# A nanobody against a DUF5678 protein, side chain by side chain

Our target is a DUF5678 domain-containing protein from Chloroflexota: MYDIAERAEFIAKGQKVYEKLKGELEPAHEGEIVAIHPQSGDHFLGKSLNVADEKAFAKYPDQWLYFVRIGSPEATLPLKTW

Our starting binder is this nanobody: QVQLQESGGGLVQAGGSLRLSCAASGTGYIIDIMGWYRQAPGKERELVAGITSGGAARYADSVKGRFTISRDNAKNTVYLQMNSLKPEDTAVYYCAVVAEDIGPGGEFYEYWGQGTQVTVSS

In silico complex, binder last:
Amino acid sequence: MYDIAERAEFIAKGQKVYEKLKGELEPAHEGEIVAIHPQSGDHFLGKSLNVADEKAFAKYPDQWLYFVRIGSPEATLPLKTW
Amino acid sequence: QVQLQESGGGLVQAGGSLRLSCAASGTGYIIDIMGWYRQAPGKERELVAGITSGGAARYADSVKGRFTISRDNAKNTVYLQMNSLKPEDTAVYYCAVVAEDIGPGGEFYEYWGQGTQVTVSS
Repeated sequence: MYDIAERAEFIAKGQKVYEKLKGELEPAHEGEIVAIHPQSGDHFLGKSLNVADEKAFAKYPDQWLYFVRIGSPEATLPLKTW
Repeated sequence: QVQLQESGGGLVQAGGSLRLSCAASGTGYIIDIMGWYRQAPGKERELVAGITSGGAARYADSVKGRFTISRDNAKNTVYLQMNSLKPEDTAVYYCAVVAEDIGPGGEFYEYWGQGTQVTVSS
């Protein structure tokens, strides 16, 4: 991951995308995982981190995405897709 | 907390093989992804291979066909079989895992091993 400032900017962009999607995601998908590509605004839903990552990898291999557990604002992870 | 213990590194001649192991220990976590990164002196750390709990494996292009990742979910242990080793594979190899807390609203964590040296001589 980037230096501290780049990481913070990436997280902030990802969180902005999440906020736009929030009405669609909560409460319908609470507890599920969304992988957000902050630059494009794309998102990928999965019942687990593995599923969301797999979908994200198909379109954005080896790229950093912002993973969030829906409805849990502290449960986030910037992760390079696997 | 998840603790990682790597083993299996060492010195080997080009063309040779090594098998790395990394055991994850700890309670209260689900290990979603396990994998290996490497870092050669003066270079950035790079992904070598990763594997999900469901067995889906991914490889860096530079190791595809030569390295095989596998995991034993019962032991929370990931293995990297490295065949046809080249001097370019010389690096410190780090085990890494992505884990989550058991329970609703569980948070995600990324844990790293201490690293194991792999040296491939010509």

The site combines a hydrophobic patch around the target's Ile33, Leu49, Phe67 and Leu77 with polar groups at Asn50, Asp53 and Arg69, and the large ring of Trp82 at the end of the chain. At the start, the nanobody's CDR3 loop rests Phe108 on the patch and pairs Glu100 with target Arg69. CDR1 and CDR2 meet target Asn50 and join the framework around Trp82.

Residues are numbered sequentially along each chain, not by an antibody scheme. Every structure and outcome here is computed, and none has been checked by experiment.

## CDR3 at the hydrophobic patch, with CDR1 alongside

We begin with Asp32Gly in CDR1, together with Gly105Lys, Glu107Asp and Phe108Leu in CDR3. This variant ranks far worse than the start. Asp32 had touched target Leu49, Glu107 had met Glu74 and Ala75, and Phe108 had covered the patch. Now the nanobody cannot be placed reliably, so we have no new contacts to read and no single replacement to blame.

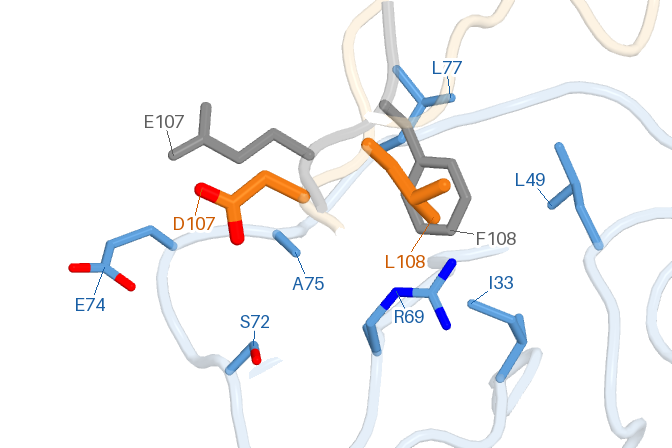
Phe108Leu and Glu107Asp near target Ile33, Leu49, Arg69, Glu74 and Leu77, with old side chains gray, new ones orange and target residues blue. The close-ups each come from a single predicted structure, whose polar contacts are dashed; the discussion ignores those that don't recur across predictions.

Round two takes Phe108Leu alone, and it ranks better. Leucine keeps the ring's contacts with target Ile33, Leu49, Ala75 and Leu77, gives up Arg69, and reaches Phe67 and Val68. A smaller, branched side chain may settle more closely against these strands. Elsewhere, the binder's Ala96 and Val98 gain contact with target Trp82. This becomes our working design, the one we build on and compare against.

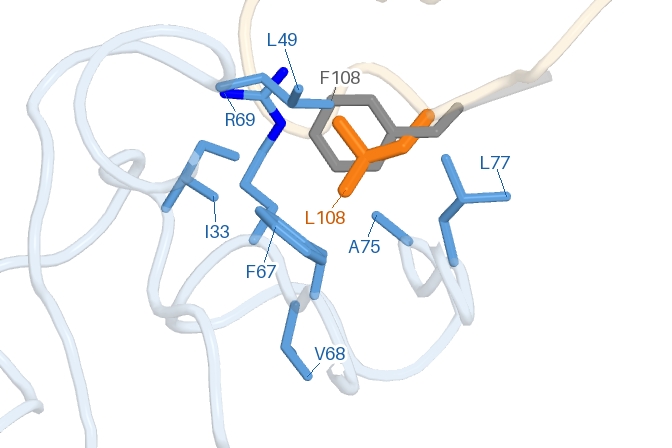
Phe108Leu among target Ile33, Leu49, Phe67, Val68 and Leu77.

Next come Asp32Asn, Ile33Leu, Gly106Pro and Leu108Lys, which together rank far worse. No dependable complex emerges. Lysine would bring a charge into the hydrophobic patch, and proline could distort the backbone through which Gly106 hydrogen-bonds to target Arg69, but neither suspicion is tested separately.

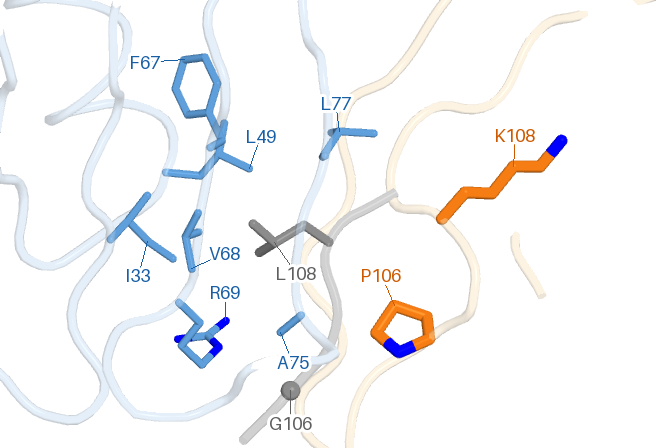
Leu108Lys and Gly106Pro, laid onto the earlier design's pose, near target Ile33, Phe67, Arg69 and Leu77.

With only Asp32His in CDR1, the design ranks far worse. The aspartate lies against target Leu49, while the histidine variant has no trustworthy placement. The bulkier ring may be hard to accommodate in this particular design, though the contacts cannot tell us why.

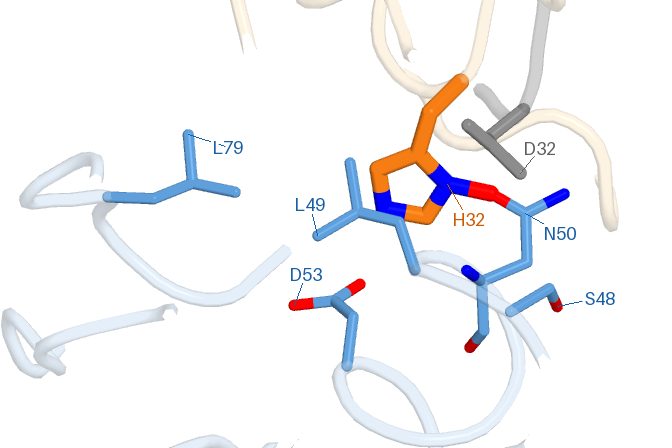
Asp32His beside target Leu49, Asn50 and Asp53.

## The flanks of CDR3

Val98Asn, near the base of CDR3, ranks far worse. Valine touches target Leu49, Leu79 and Trp82, and asparagine holds on to Leu49 alone. The binder's Tyr37 and Ala96 also lose Trp82, and its Leu108 loses Leu49. A polar amide is probably a poor match for such oily surroundings.

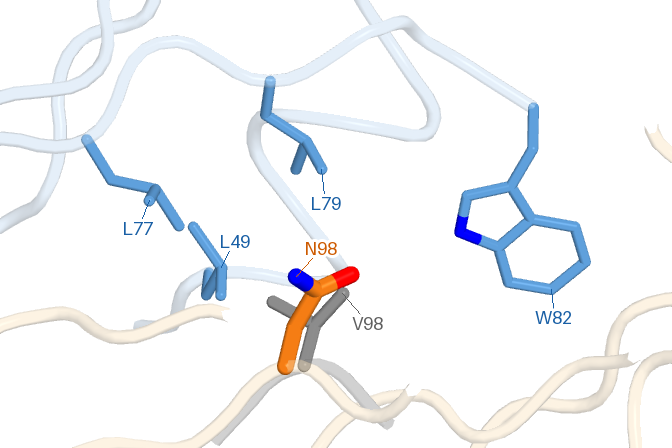
Val98Asn with target Leu49, Leu77, Leu79 and Trp82.

At the same position, Val98Tyr ranks worse. The ring reaches target Leu79 but gives up Leu49 and Trp82. Although the binder's Glu100 picks up Leu49, its Leu108 lets go of it. Extra bulk seems to disturb the packing that valine allows.

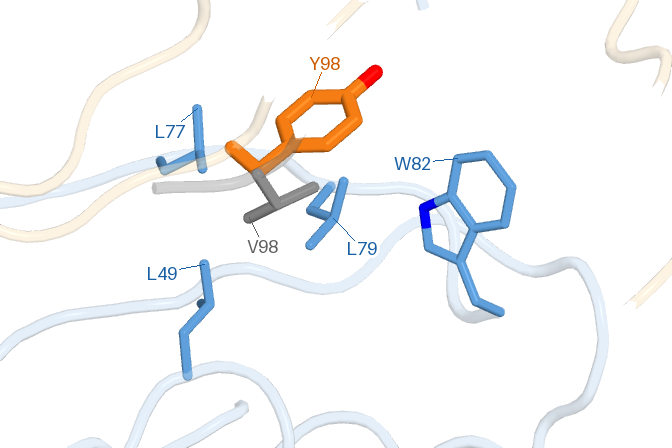
Val98Tyr with target Leu49, Leu77, Leu79 and Trp82.

Across the loop we have Glu110Val, and the result ranks far worse. Glutamate only grazes target Leu77, Leu79 and Trp82. Valine makes a fuller contact with Leu77, while the binder's Leu108 loses target Val68. That trade hardly explains so large a drop, but notice that adding a hydrophobic contact does not guarantee a gain.

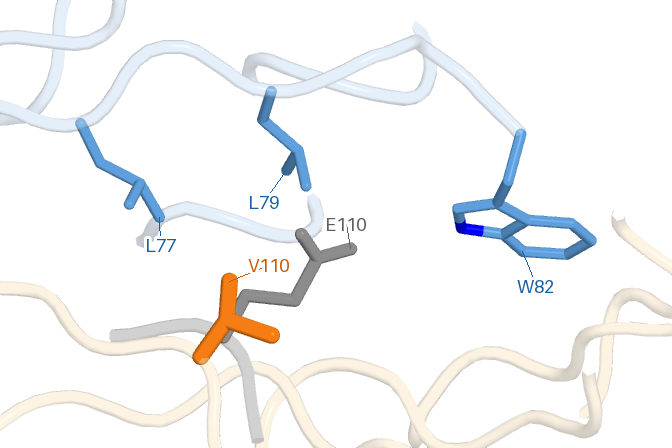
Glu110Val near target Leu77, Leu79 and Trp82.

Asp101Glu lengthens an acidic CDR3 side chain by one carbon, and the design ranks better. Both versions merely brush target Arg69, so the contacts leave the improvement unexplained. Glu101 joins Leu108 in the working design.

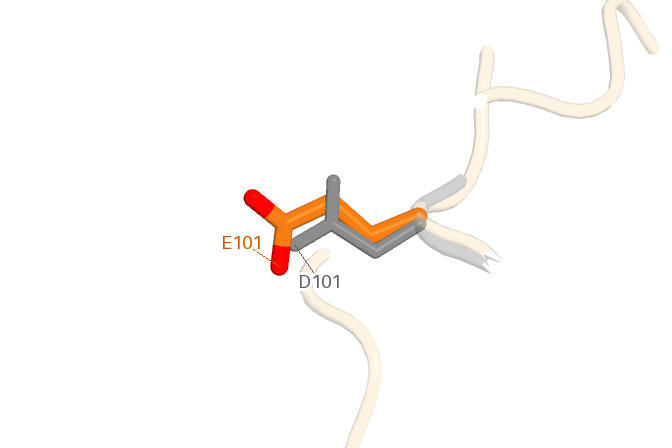
Asp101Glu, with no target residue close enough to be drawn.

## The loops around target Asn50 and Trp82

Round nine combines Asp32His in CDR1, Arg58Lys in CDR2, and Ile102Leu and Glu107Gly in CDR3. The combination ranks better. Where aspartate touched only target Leu49, histidine also lies against Asn50 and Asp53 and hydrogen-bonds to both. Lys58 keeps arginine's contact with target Phe57 and adds Trp82, a salt bridge to Asp62 and a hydrogen bond to the Thr81 backbone. Position 102 has no lasting contact either way, and Gly107 largely releases target Ala75.

Around target Trp82, the binder gains packing from Thr52 and a backbone hydrogen bond from Ala56, while Tyr37 drops away. Remember that Asp32His alone ranks far worse in round four. Its effect appears to depend on the rest of the sequence, and we cannot credit any one replacement. All four are carried forward.

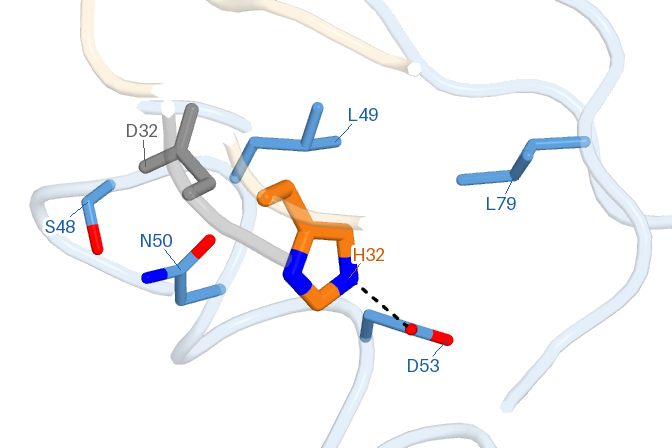
Asp32His with target Ser48, Leu49, Asn50, Asp53 and Leu79.

Against this new working design, Val98Ser ranks worse. Here valine's partner is target Leu79, which serine also touches, but the binder's Ile33 loses its own contact with that leucine. A small polar side chain probably gives this hydrophobic cluster less support.

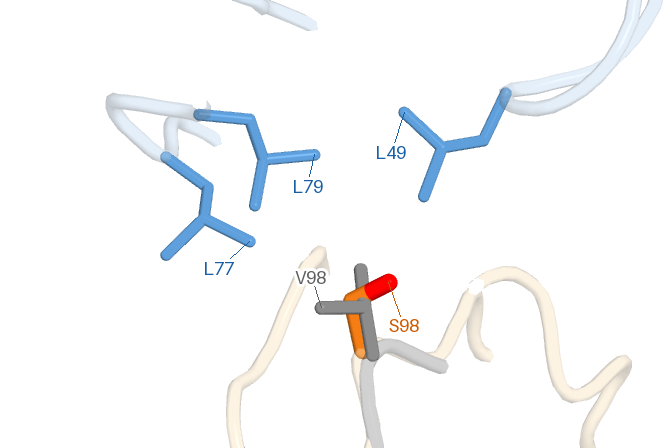
Val98Ser near target Leu49, Leu77 and Leu79.

In CDR2, Ser53Gln leaves the ranking about the same. Serine hydrogen-bonds to target Asn50, whereas the longer glutamine scarcely meets it. That bond seems to contribute little, perhaps because the binder's His32 also engages Asn50. We keep serine.

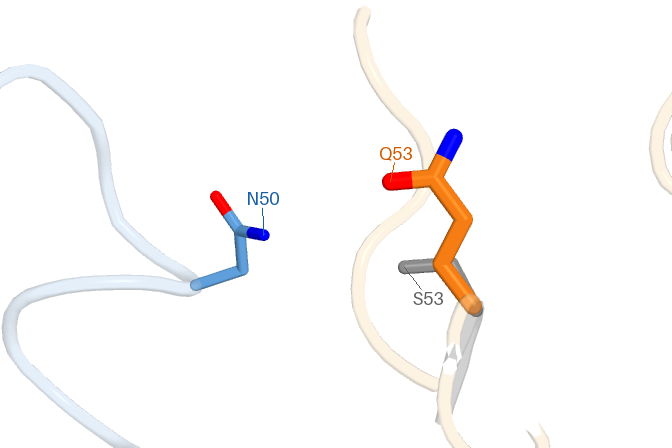
Ser53Gln beside target Asn50.

The design ranks worse with Ile33Phe in CDR1. Isoleucine spans target Leu79 and Trp82, while phenylalanine touches only Trp82. Both side chains are hydrophobic, so the difference likely comes from shape, with the branched chain fitting where a flat ring does not.

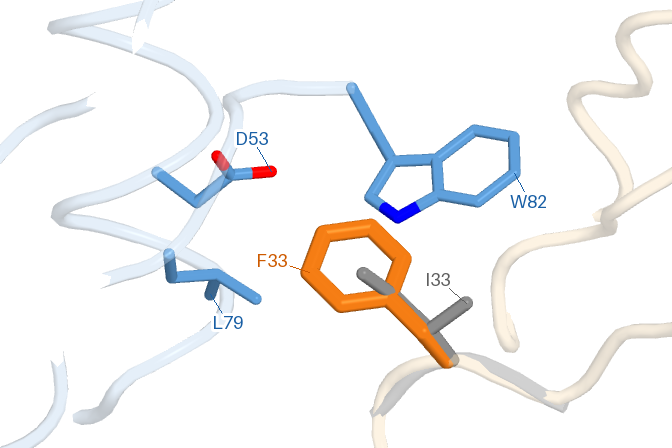
The binder's Ile33Phe with target Asp53, Leu79 and Trp82.

Gly50Ala adds just a methyl group at the start of CDR2, and it ranks far worse. Glycine hardly meets target Trp82, and alanine presses against it. Meanwhile the binder's framework Leu47 loses Trp82, and its Ile33 loses Leu79. A reasonable reading is that glycine leaves room for the tryptophan, and filling that room displaces other contacts.

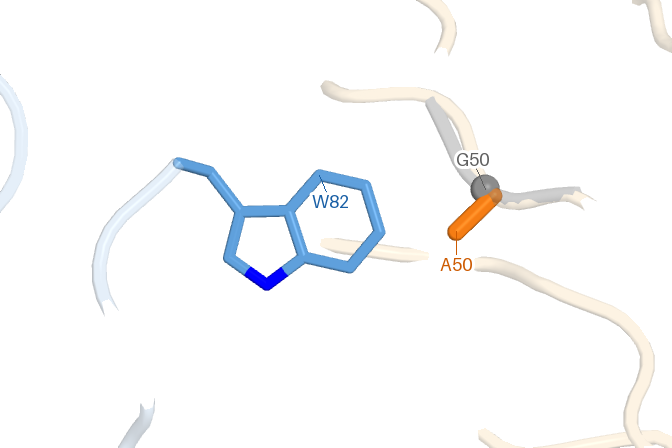
Gly50Ala next to target Trp82.

## CDR3 around target Arg69, with its neighboring loops

Now take His32Asn, Ile33Leu, Val98Phe and Leu108Trp together. They rank far worse, and the model finds no convincing arrangement of the complex. The set removes the histidine that bonds to target Asn50 and Asp53 and puts large rings where compact side chains met Leu79 and the hydrophobic patch. Crowding is plausible, but we cannot separate the causes.

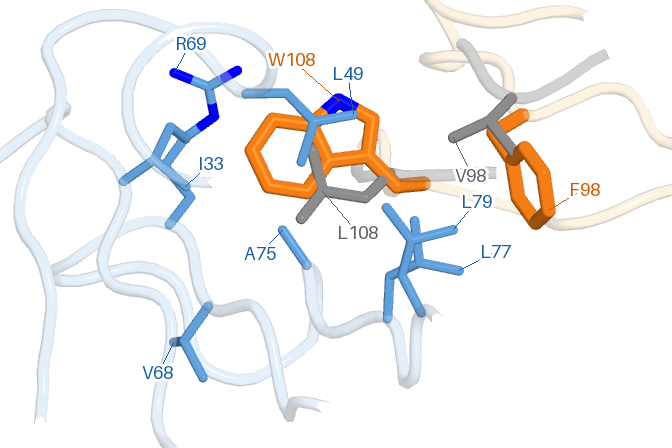
Leu108Trp and Val98Phe near target Ile33, Leu49, Val68, Leu77 and Leu79.

Gly106Tyr, in the middle of CDR3, ranks far worse. The backbone hydrogen bond to target Arg69 survives, and the ring adds packing against that arginine, while the binder's Glu100 loses target Ser48. These contacts do not account for the size of the fall. Perhaps the loop needs a bend that glycine adopts more easily.

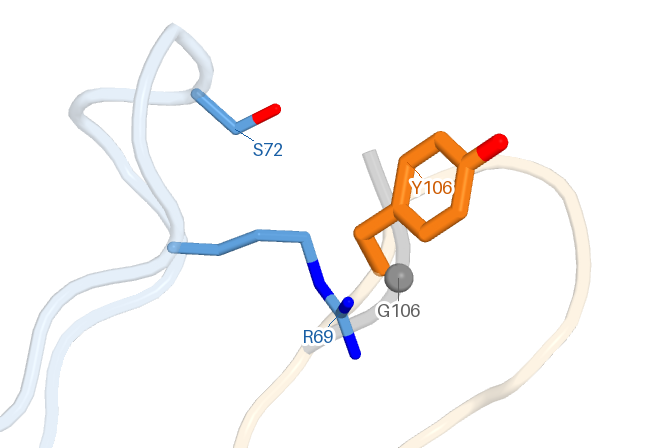
Gly106Tyr with target Arg69 and Ser72.

The next round brings Gly50Asp, Ser53Asp, Gly106Asn and Leu108Arg, and this variant ranks far worse. Its position on the target is too uncertain to interpret. Judging from the old contacts, it would put one charge beside target Trp82 and another in the hydrophobic patch. Either could be costly, as could the loss of Gly106.

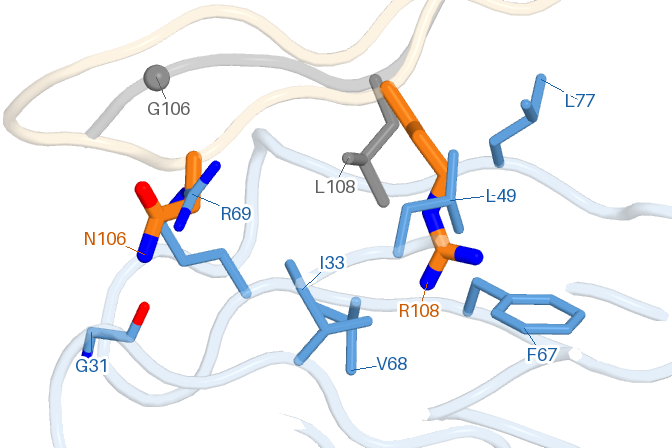
Leu108Arg and Gly106Asn, laid onto the earlier design's pose, near target Ile33, Phe67, Val68 and Arg69.

Exchanging an acid for a ring, Glu100Phe ranks far worse. This CDR3 glutamate lies against target Ile33, Ser48, Leu49 and Arg69, hydrogen-bonds to the Leu49 backbone and forms a salt bridge with Arg69. With phenylalanine there is no reliable bound structure. The ring can supply neither polar interaction, which probably explains the loss.

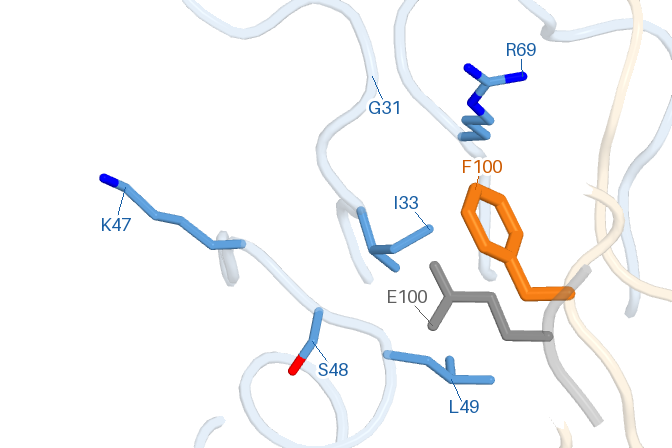
Glu100Phe among target Ile33, Ser48, Leu49 and Arg69.

## CDR2 and the target's tail

Lys58Met ranks far worse than the working design. Methionine preserves the packing against target Phe57 and Trp82, but loses the salt bridge to Asp62 and the hydrogen bond to the Thr81 backbone. The binder's Ala56 also loses its bond to Trp82, and its Glu100 leaves Ser48. Since the two side chains are similar in size, the comparison points to lysine's charged tip as the important part.

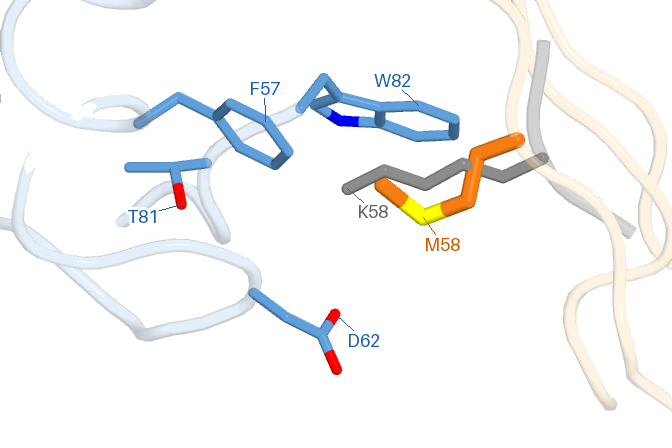
Lys58Met with target Phe57, Asp62, Thr81 and Trp82.

His32Asp, Lys58Arg and Glu101Asp restore starting residues, and Ala56Ser comes with them. The set ranks worse, and the nanobody shifts on the target. Asp32 hydrogen-bonds to the backbone at target Leu49 and Asn50 but misses Asp53. Arg58 bonds to the Trp82 backbone in place of lysine's links to Asp62 and Thr81. The backbone bonds from binder position 56 to Trp82 and from 101 to Arg69 both disappear. Fresh packing on Trp82 by the binder's Tyr37 and Ala96 apparently does not compensate, and the working design stands.

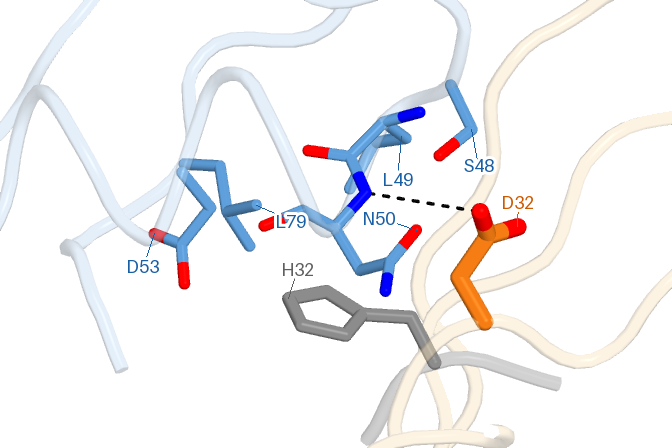
His32Asp near target Ser48, Leu49, Asn50 and Asp53.

## The interface as a whole

The best design overall comes from round nine: QVQLQESGGGLVQAGGSLRLSCAASGTGYIIHIMGWYRQAPGKERELVAGITSGGAAKYADSVKGRFTISRDNAKNTVYLQMNSLKPEDTAVYYCAVVAEELGPGGGLYEYWGQGTQVTVSS

It carries Asp32His, Arg58Lys, Asp101Glu, Ile102Leu, Glu107Gly and Phe108Leu. It ranks far better than the start, and its interface is predicted with confidence.

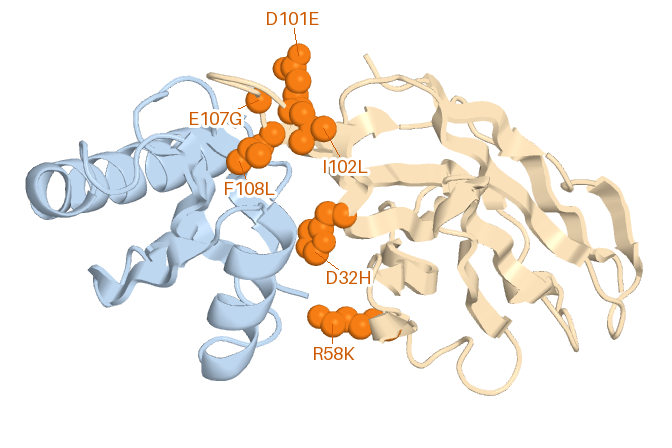
The whole final complex, with the target pale blue, the binder pale orange and the side chains that differ from the start as orange spheres.

So what does this target want? On its hydrophobic surfaces, the predictions favor compact, branched side chains: the binder's Leu108 against target Ile33, Phe67, Val68 and Leu77, its Val98 against Leu79, and its Ile33 between Leu79 and Trp82. Aromatic rings rank worse at each of these positions, as do polar residues at 98.

Around that core, they favor charges with specific partners: binder Glu100 for Arg69 and the Leu49 backbone, and binder Lys58 for Asp62 and the Thr81 backbone. His32 suits target Asn50 and Asp53, though it ranks well only alongside its companion replacements. Glutamate is preferred to aspartate at 101 for reasons we cannot see, while binder position 53 accepts either serine or glutamine.

Finally, the predictions favor keeping the binder's Gly50, Gly106 and Glu110. Each single replacement there adds a contact and still ranks far worse. For better predicted binding, avoid crowding target Trp82, removing paired charges, or gaining one contact at the expense of its neighbors.